Interviewer: The target is the tellurite resistance protein TerB from Pseudomonadota, with this sequence: MLEWLKTNAAKARETLTTEVAKFKNRTFMEAVANGCALIAAADGVIQSEEKMKMVGFINHSPELKVFSLTDVIKVFTDACAKFEFDFQIGQAEALKTISKIKGKDGEARLLVRVCIAIGGSDGNFDDKEKAACRLICVELGLNPADFEL

The starting minibinder is: SAAVRRADKREGRRYLIFSILLFFSITVDVEENEELSEEEKERERARRRVVVDKFLARADAHLSAFLERNQ

Backbone model:
Amino acid sequence: MLEWLKTNAAKARETLTTEVAKFKNRTFMEAVANGCALIAAADGVIQSEEKMKMVGFINHSPELKVFSLTDVIKVFTDACAKFEFDFQIGQAEALKTISKIKGKDGEARLLVRVCIAIGGSDGNFDDKEKAACRLICVELGLNPADFEL
Amino acid sequence: SAAVRRADKREGRRYLIFSILLFFSITVDVEENEELSEEEKERERARRRVVVDKFLARADAHLSAFLERNQ
């Protein structure tokens, strides 16, 4: 268990530092932020609590204050707010945003890998998180089997 | 006990999500700032990278401490 969790955290960090830096476009940023929101919502997590914790990170980490007004934080929190309002509306809107990178194979595959890393980061990649990743694959025109989903 | 383990695992997921989102401030937010010259963008990217690297180290440490407490 411990070694598996350490390995998954290191893999997720490598994904973040290596792959995300390749893409500097807003459409990919919005797709990733909405993918994060969809995975966070998959197990029924309260979305306002997620926003409060993110603001808390900024407020208790003076070095992060430069990021408090970034567009990406707003895109993520807006997506979470839609899930809190109505889960099916939130899911449909997130998938619509994700679909904008359909056909951009490198970005689409990276998004799926990021979502899998987030879903697996809690040490138990459960059926709800796998189903959310499969929805993202279908929306992007990707084969879930390619990702062992 | 399962509820406690689930809450602790959600904390690790939040760190990872926030780490991913912060990288876009190095790439997209700086790139889209039309008030900065390319030289100013390079300095801002370097400054933000230092902050992101520190946060990633905290995220790794936080996850490691969580695993030790739950042995």
């Amino acid at each position: 268990m411990l070694e598996w969790l350490k390995t998954n955290a290191a893999k997720a960090r490598e994904t973040l530092t290596t792959e995300v830096a390749k893409f500097k476009n807003r459409t990919f940023m919005e797709a990733v932020a909405n993918g994060c929101a969809l995975i966070a919502a998959a197990d029924g997590v309260i979305q306002s609590e997620e926003k409060m914790k993110m603001v808390g990170f900024i407020n208790h980490s003076p070095e992060l204050k430069v990021f408090s007004l970034t567009d990406v934080i707003k895109v993520f929190t807006d997506a979470c707010a839609k899930f809190e309002f109505d889960f099916q509306i939130g899911q449909a809107e997130a998938l619509k945003t994700i679909s904008k990178i359909k056909g951009k194979d490198g970005e689409a595959r990276l998004l799926v890998r990021v979502c899998i890393a987030i879903g697996g980061s809690d040490g138990n990649f459960d059926d709800k998180e796998k189903a959310a990743c499969r929805l993202i694959c279908v929306e992007l025109g990707l084969n879930p089997a390619d990702f062992e989903l | 006990s399962a509820a406690v383990r689930r809450a602790d695992k959600r904390e690790g997921r939040r760190y990872l999500i926030f780490s991913i989102l912060l990288f876009f401030s190095i790439t997209v937010d700086v790139e889209e700032n039309e008030e900065l010259s390319e030289e100013e963008k390079e300095r801002e990217r370097a400054r933000r990278r230092v902050v992101v690297d520190k946060f990633l180290a905290r995220a790794d440490a936080h996850l490691s401490a969580f695993l030790e407490r739950n042995q």

Designer: The structures and binding effects we discuss, however plausible, are computed rather than measured.

Interviewer: The first mutant is L56F, at a leucine in the binder's second helix that touches target R13. Is it true, as my colleague thinks, that it binds more poorly?

Designer: No, predicted binding is comparable. Phenylalanine meets the same arginine, so the ring seems to add little. The starting design remains the template, our best so far.

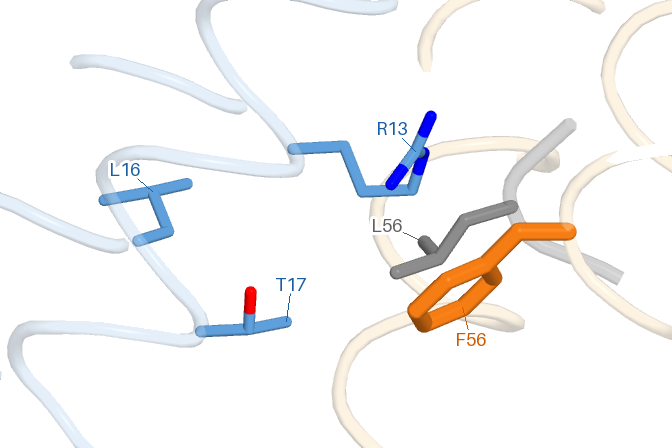
L56F beside target R13, L16 and T17, with the old side chain gray, the new one orange and target residues blue. These views use one predicted model apiece and draw its polar contacts as dashes; the text follows the consensus of the predictions, so the two can differ.

Interviewer: In the binder's first helix, G12 has no steady contact, while F18 touches target M54, F57, I58, L64 and I73. How would G12L with F18L change engagement?

Designer: It greatly strengthens predicted engagement, and this becomes the template. L12 reaches target S121 and D122, while L18 keeps M54, F57 and I58. Binder R13 also gains a salt bridge to target E50. One leucine may fill empty space while the other lets the helix settle, but their contributions cannot be separated.

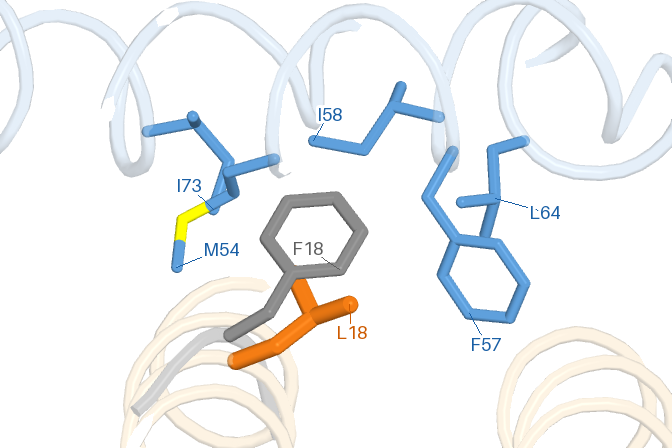
F18L with target M54, F57, I58, L64 and I73.

Interviewer: Binder S25 rests against target L69, and binder R48 against target F67. Does S25D with R48K make the binder stick better?

Designer: No, it makes modelled binding worse. D25 shifts to target F67, and K48 touches target V66 and F67. A carboxylate may be poorly suited to these oily surroundings, though either edit could be responsible.

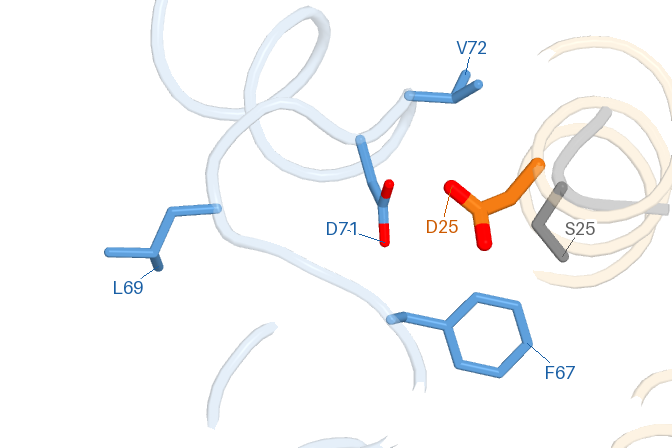
S25D with target F67, L69, D71 and V72.

Interviewer: Binder R13 touches target A40 and I118 and forms salt bridges with D43, E50 and E129. Is R13Y an improvement when paired with R48I, at the position beside target F67?

Designer: No, a large predicted regression. The binder cannot be placed reliably, so there are no new contacts to interpret. Removing a positive charge from an acidic cluster is a plausible cause, but R48I may contribute.

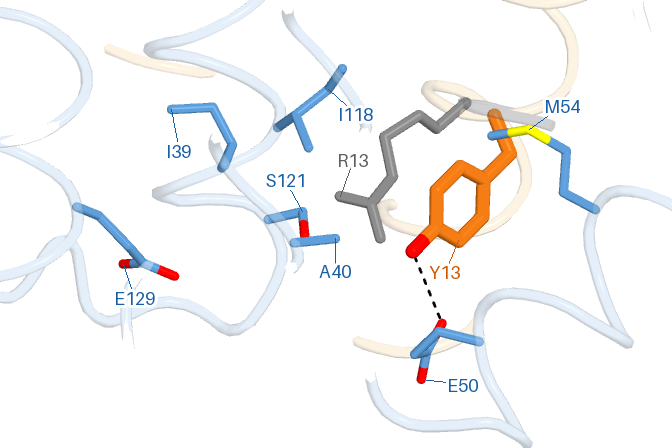
R13Y with target I39, A40, E50, M54, I118, S121 and E129.

Interviewer: H62, in the binder's second helix, lies against target F57. Tell me whether H62M binds better or worse than the template.

Designer: Worse, by prediction. Methionine finds no steady partner, and binder Y15 leaves target A9 and R13, losing a hydrogen bond, to meet F57. The histidine may help hold that neighbouring arrangement in place.

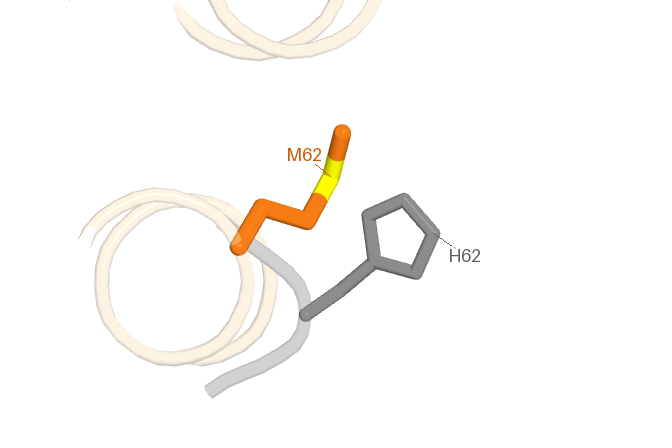
H62M with the old binder laid onto the new pose and no target residue close enough to draw.

Interviewer: Next, H62F changes that same neighbour of target F57, and S64L replaces a serine that grazes target K6. Is my colleague justified in expecting poorer binding?

Designer: Yes, the prediction agrees. F62 keeps target F57 and L64 leans on target K6, but binder R13 loses its bridge to target E50. Histidine's polarity may matter, or the larger leucine may shift the fit.

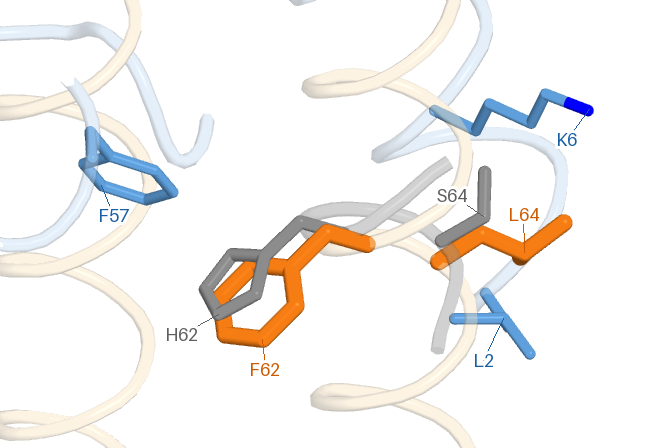
S64L and H62F with target L2, K6 and F57.

Interviewer: Binder K9 pairs with target D122 and E129 and hydrogen-bonds to the backbone of G119 and N124. Binder L21 sits among target A33, V72, I73 and F76. How would K9M with L21W change engagement?

Designer: It weakens computed engagement. M9 touches target K6 and D122 but cannot make lysine's polar bonds. W21 loses target A33 while keeping the other partners. Lost charge and extra bulk could both hurt.

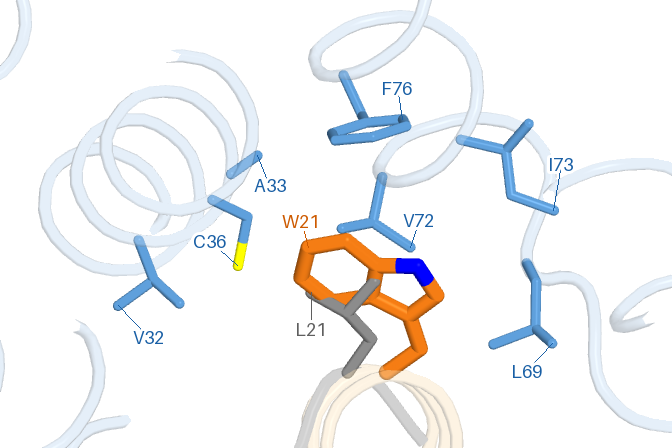
L21W with target V32, A33, C36, L69, V72, I73 and F76.

Interviewer: D29, late in the binder's first helix, forms a salt bridge with target R26. Does D29P make it stick better?

Designer: Yes, it improves predicted binding and joins the template. Proline has no steady target contact. Elsewhere, target I118 trades binder L16 for I20, and binder L12 reaches target A9. Proline may reshape the end of the helix, but the contacts don't clearly explain the gain.

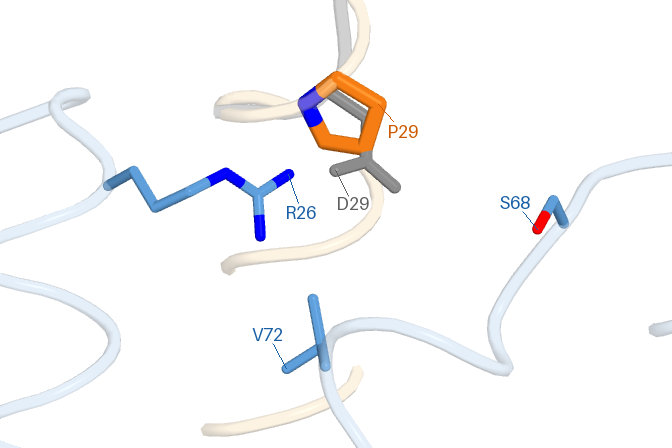
D29P with target R26, S68 and V72.

Interviewer: Binder D8 has no lasting contact, while F55 touches target F57, S61, E63 and L64. Does D8I with F55L represent an improvement?

Designer: Yes, a predicted improvement, and both enter the template. I8 only brushes target L5, while L55 keeps target F57 and L64. Removing an acid near binder K9's acidic partners might help, as might shrinking the ring to a leucine; neither edit is isolated.

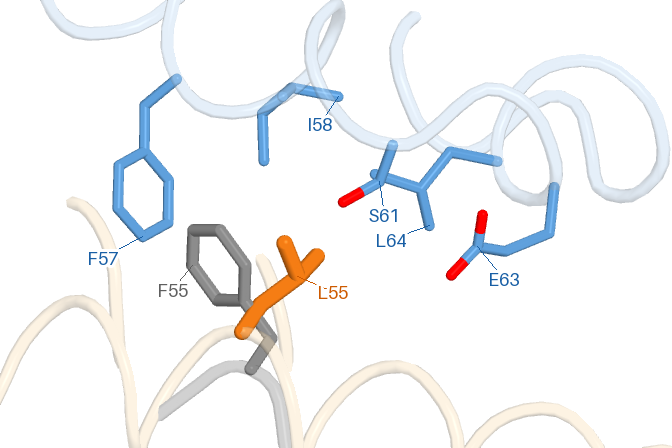
F55L with target F57, I58, S61, E63 and L64.

Interviewer: Binder L21 still contacts target A33, V72, I73 and F76. Tell me whether L21W alone leaves binding better or worse.

Designer: Worse, in the prediction. Tryptophan adds target M54 and I58 but again loses A33, and binder I17, L18 and I20 each lose a hydrophobic partner. The large ring probably disturbs its neighbours' fit.

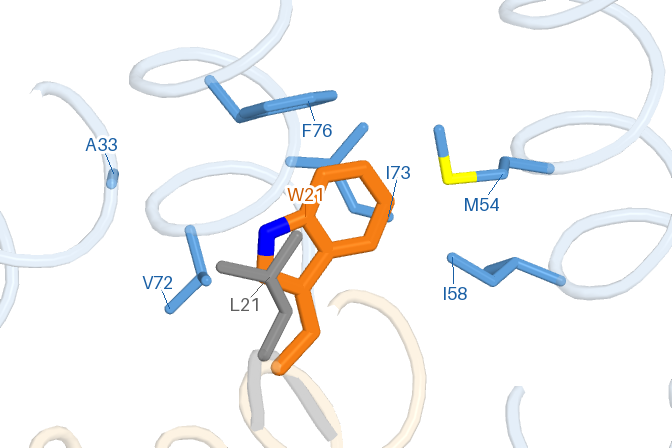
L21W with target A33, M54, I58, V72, I73 and F76.

Interviewer: L55A shortens the side chain touching target F57 and L64. Does it bind more poorly, as my colleague suspects?

Designer: No, computed binding is comparable, and the template keeps leucine. Alanine retains target L64, which binder L22 now also touches. A large side chain seems unnecessary here.

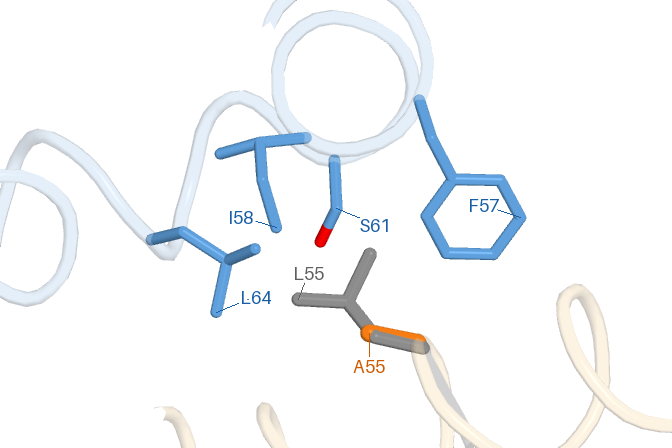
L55A with target F57, I58, S61 and L64.

Interviewer: Binder R6 skims target D43, and binder S19 meets target R13. How would R6H with S19W change engagement?

Designer: It weakens predicted engagement. H6 has no steady partner, while W19 touches target R13 and T17. The contacts give no clear cause; less positive charge near the target's acids or an awkwardly large ring could matter.

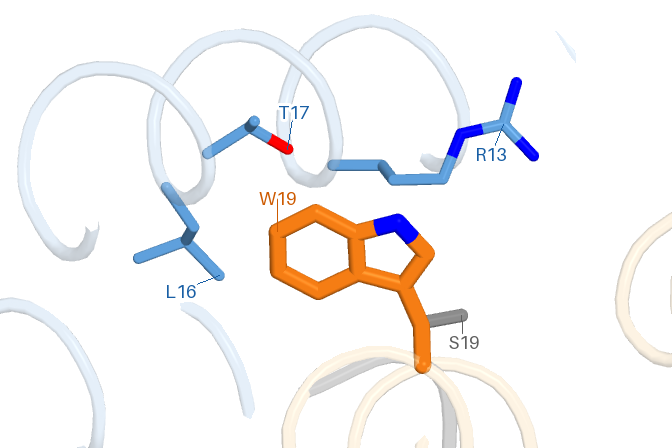
S19W with target R13, L16 and T17.

Interviewer: Binder I20 lies against target L16 and V20, and binder R47 against target F67. Does I20L with R47K make it stick better?

Designer: No, modelled binding stays roughly where it was, so the template stands. Both replacements keep their partners, probably because each preserves the old chemistry.

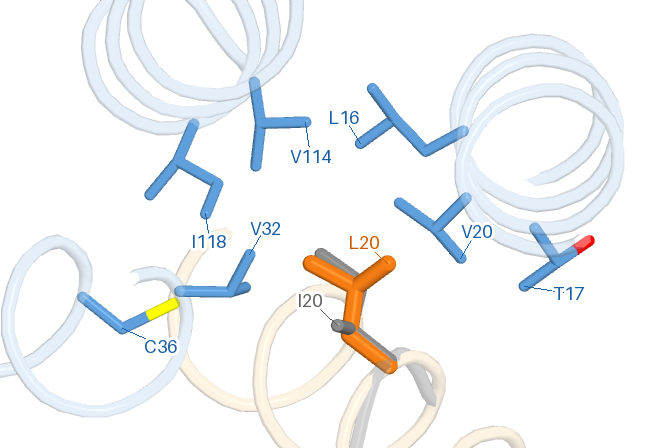
I20L with target L16, T17, V20, V32, C36, V114 and I118.

Interviewer: Binder R48 now touches target L69, while binder L56 just reaches target R13. Is R48Y with L56E an improvement?

Designer: No, a large regression is predicted. Y48 moves to target F67, and E56 only grazes target R13, forming no salt bridge. The contacts hardly explain so large a loss. Position 56 accepted phenylalanine earlier and may need a hydrophobic residue, but every mutant replacing binder R48 has also fared worse.

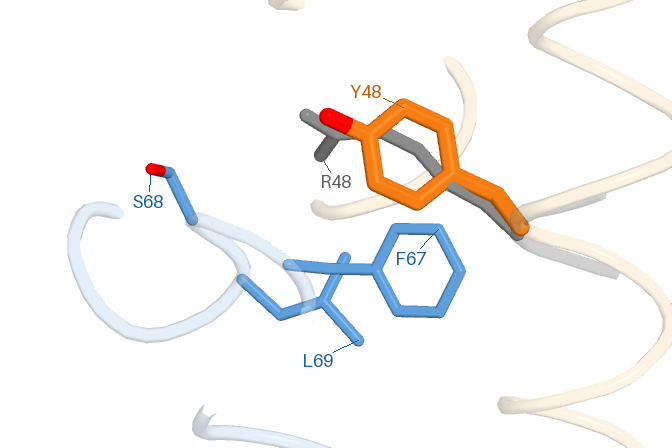
R48Y with target F67, S68 and L69.

Interviewer: Binder L12 rests on the target loop at S121 and D122. Tell me whether L12I binds better or worse.

Designer: Neither; predicted binding looks about equal, and the template is unchanged. Isoleucine touches the same pair, suggesting that branching matters little here.

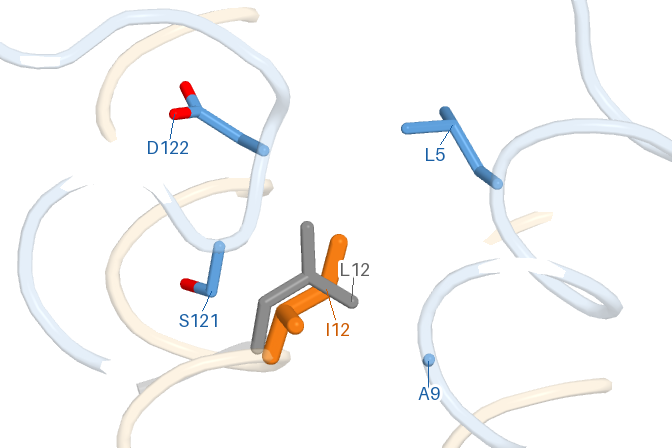
L12I with target L5, A9, S121 and D122.

Interviewer: Binder I8 brushes target L5, while binder R58 touches target F57 and hydrogen-bonds to S61. My colleague thinks I8R with R58K binds more poorly. Is that so?

Designer: No, expected binding is comparable, and neither edit is kept. R8 lies against target L5. K58 bonds to the backbone of target H60 and forms a salt bridge with E63, perhaps replacing what the arginine supplied.

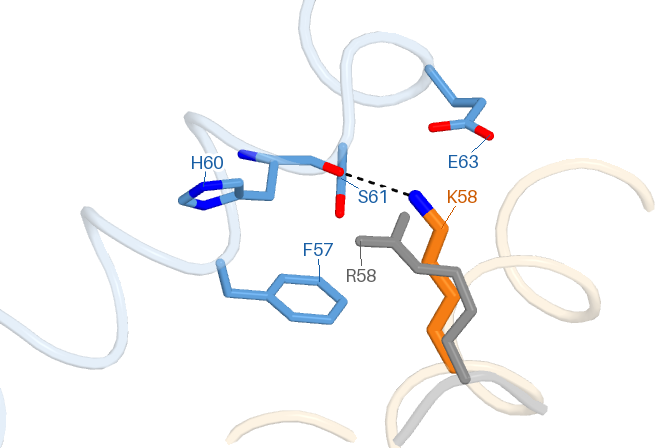
R58K with target F57, H60, S61 and E63.

Interviewer: Binder E11 makes only glancing contact with target K53. How would E11N change engagement?

Designer: It leaves predicted engagement about unchanged, so the template stays. Asparagine has no steady partner, and the original contact probably contributes little.

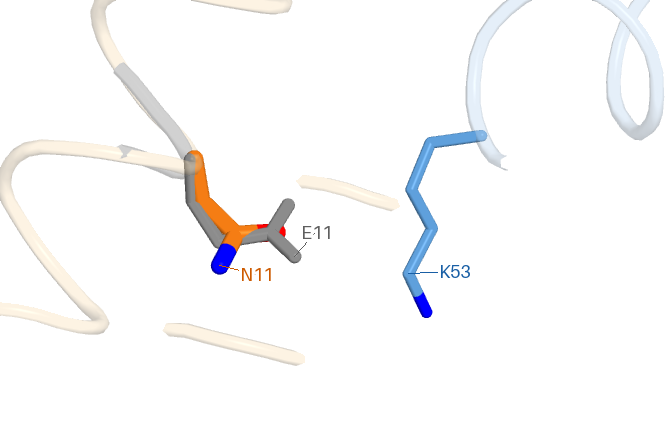
E11N with target K53.

Interviewer: Binder F24 nestles among target V20, F28, M29, V32 and V72. Does F24W make it stick better?

Designer: No, it makes computed binding worse. Tryptophan keeps those partners, but binder I17 loses target M54, and binder L21 loses target A33. The larger ring may prop the helix away from the target.

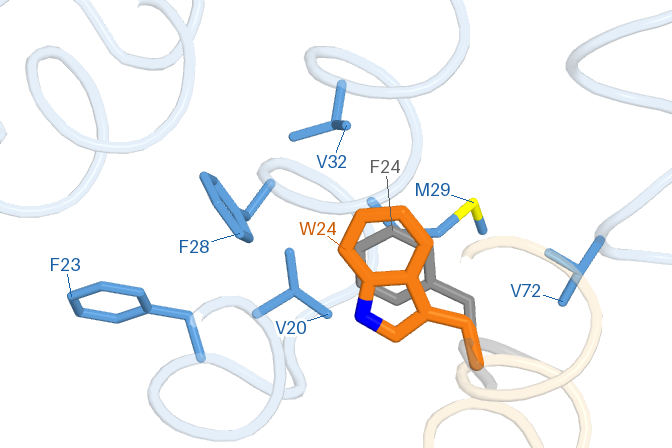
F24W with target V20, F23, F28, M29, V32 and V72.

Interviewer: Which design comes out best overall?

Designer: The template carrying D8I, G12L, F18L, D29P and F55L, predicted to bind far better than the start: SAAVRRAIKRELRRYLILSILLFFSITVPVEENEELSEEEKERERARRRVVVDKLLARADAHLSAFLERNQ

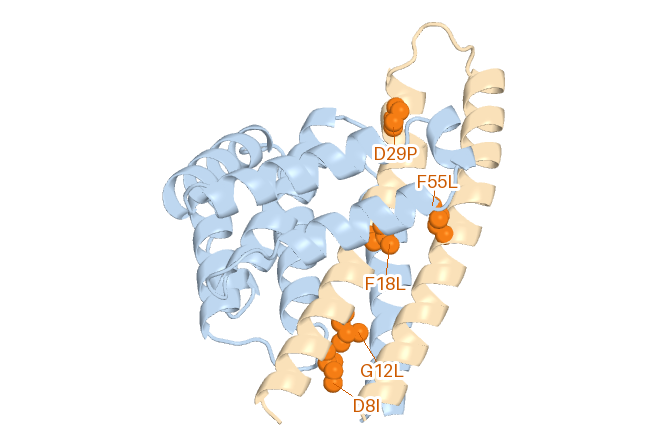
The whole final complex, with the target pale blue, the binder pale orange and side chains that differ from the start as orange spheres.

Interviewer: What does this target want from a binder?

Designer: The predictions favor a first helix with a closely fitting hydrophobic face: binder I17, L18, I20, L21 and F24 against the surface that includes target V20, M54, V72 and F76. Leucine is preferred to tryptophan at binder position 21, and phenylalanine to tryptophan at 24. Positions 12 and 20 accept leucine or isoleucine, and proline beats aspartate at 29.

They also favor positive side chains at binder 9 and 13, facing the acidic patch around target D122 and E129, although that evidence comes from paired edits. On the binder's second helix, histidine is favored at 62, leucine or alanine suffices at 55, and keeping R48 and a hydrophobic residue at 56 is the cautious choice. Avoid stripping those positive charges or enlarging the central side chains just to touch more of the target.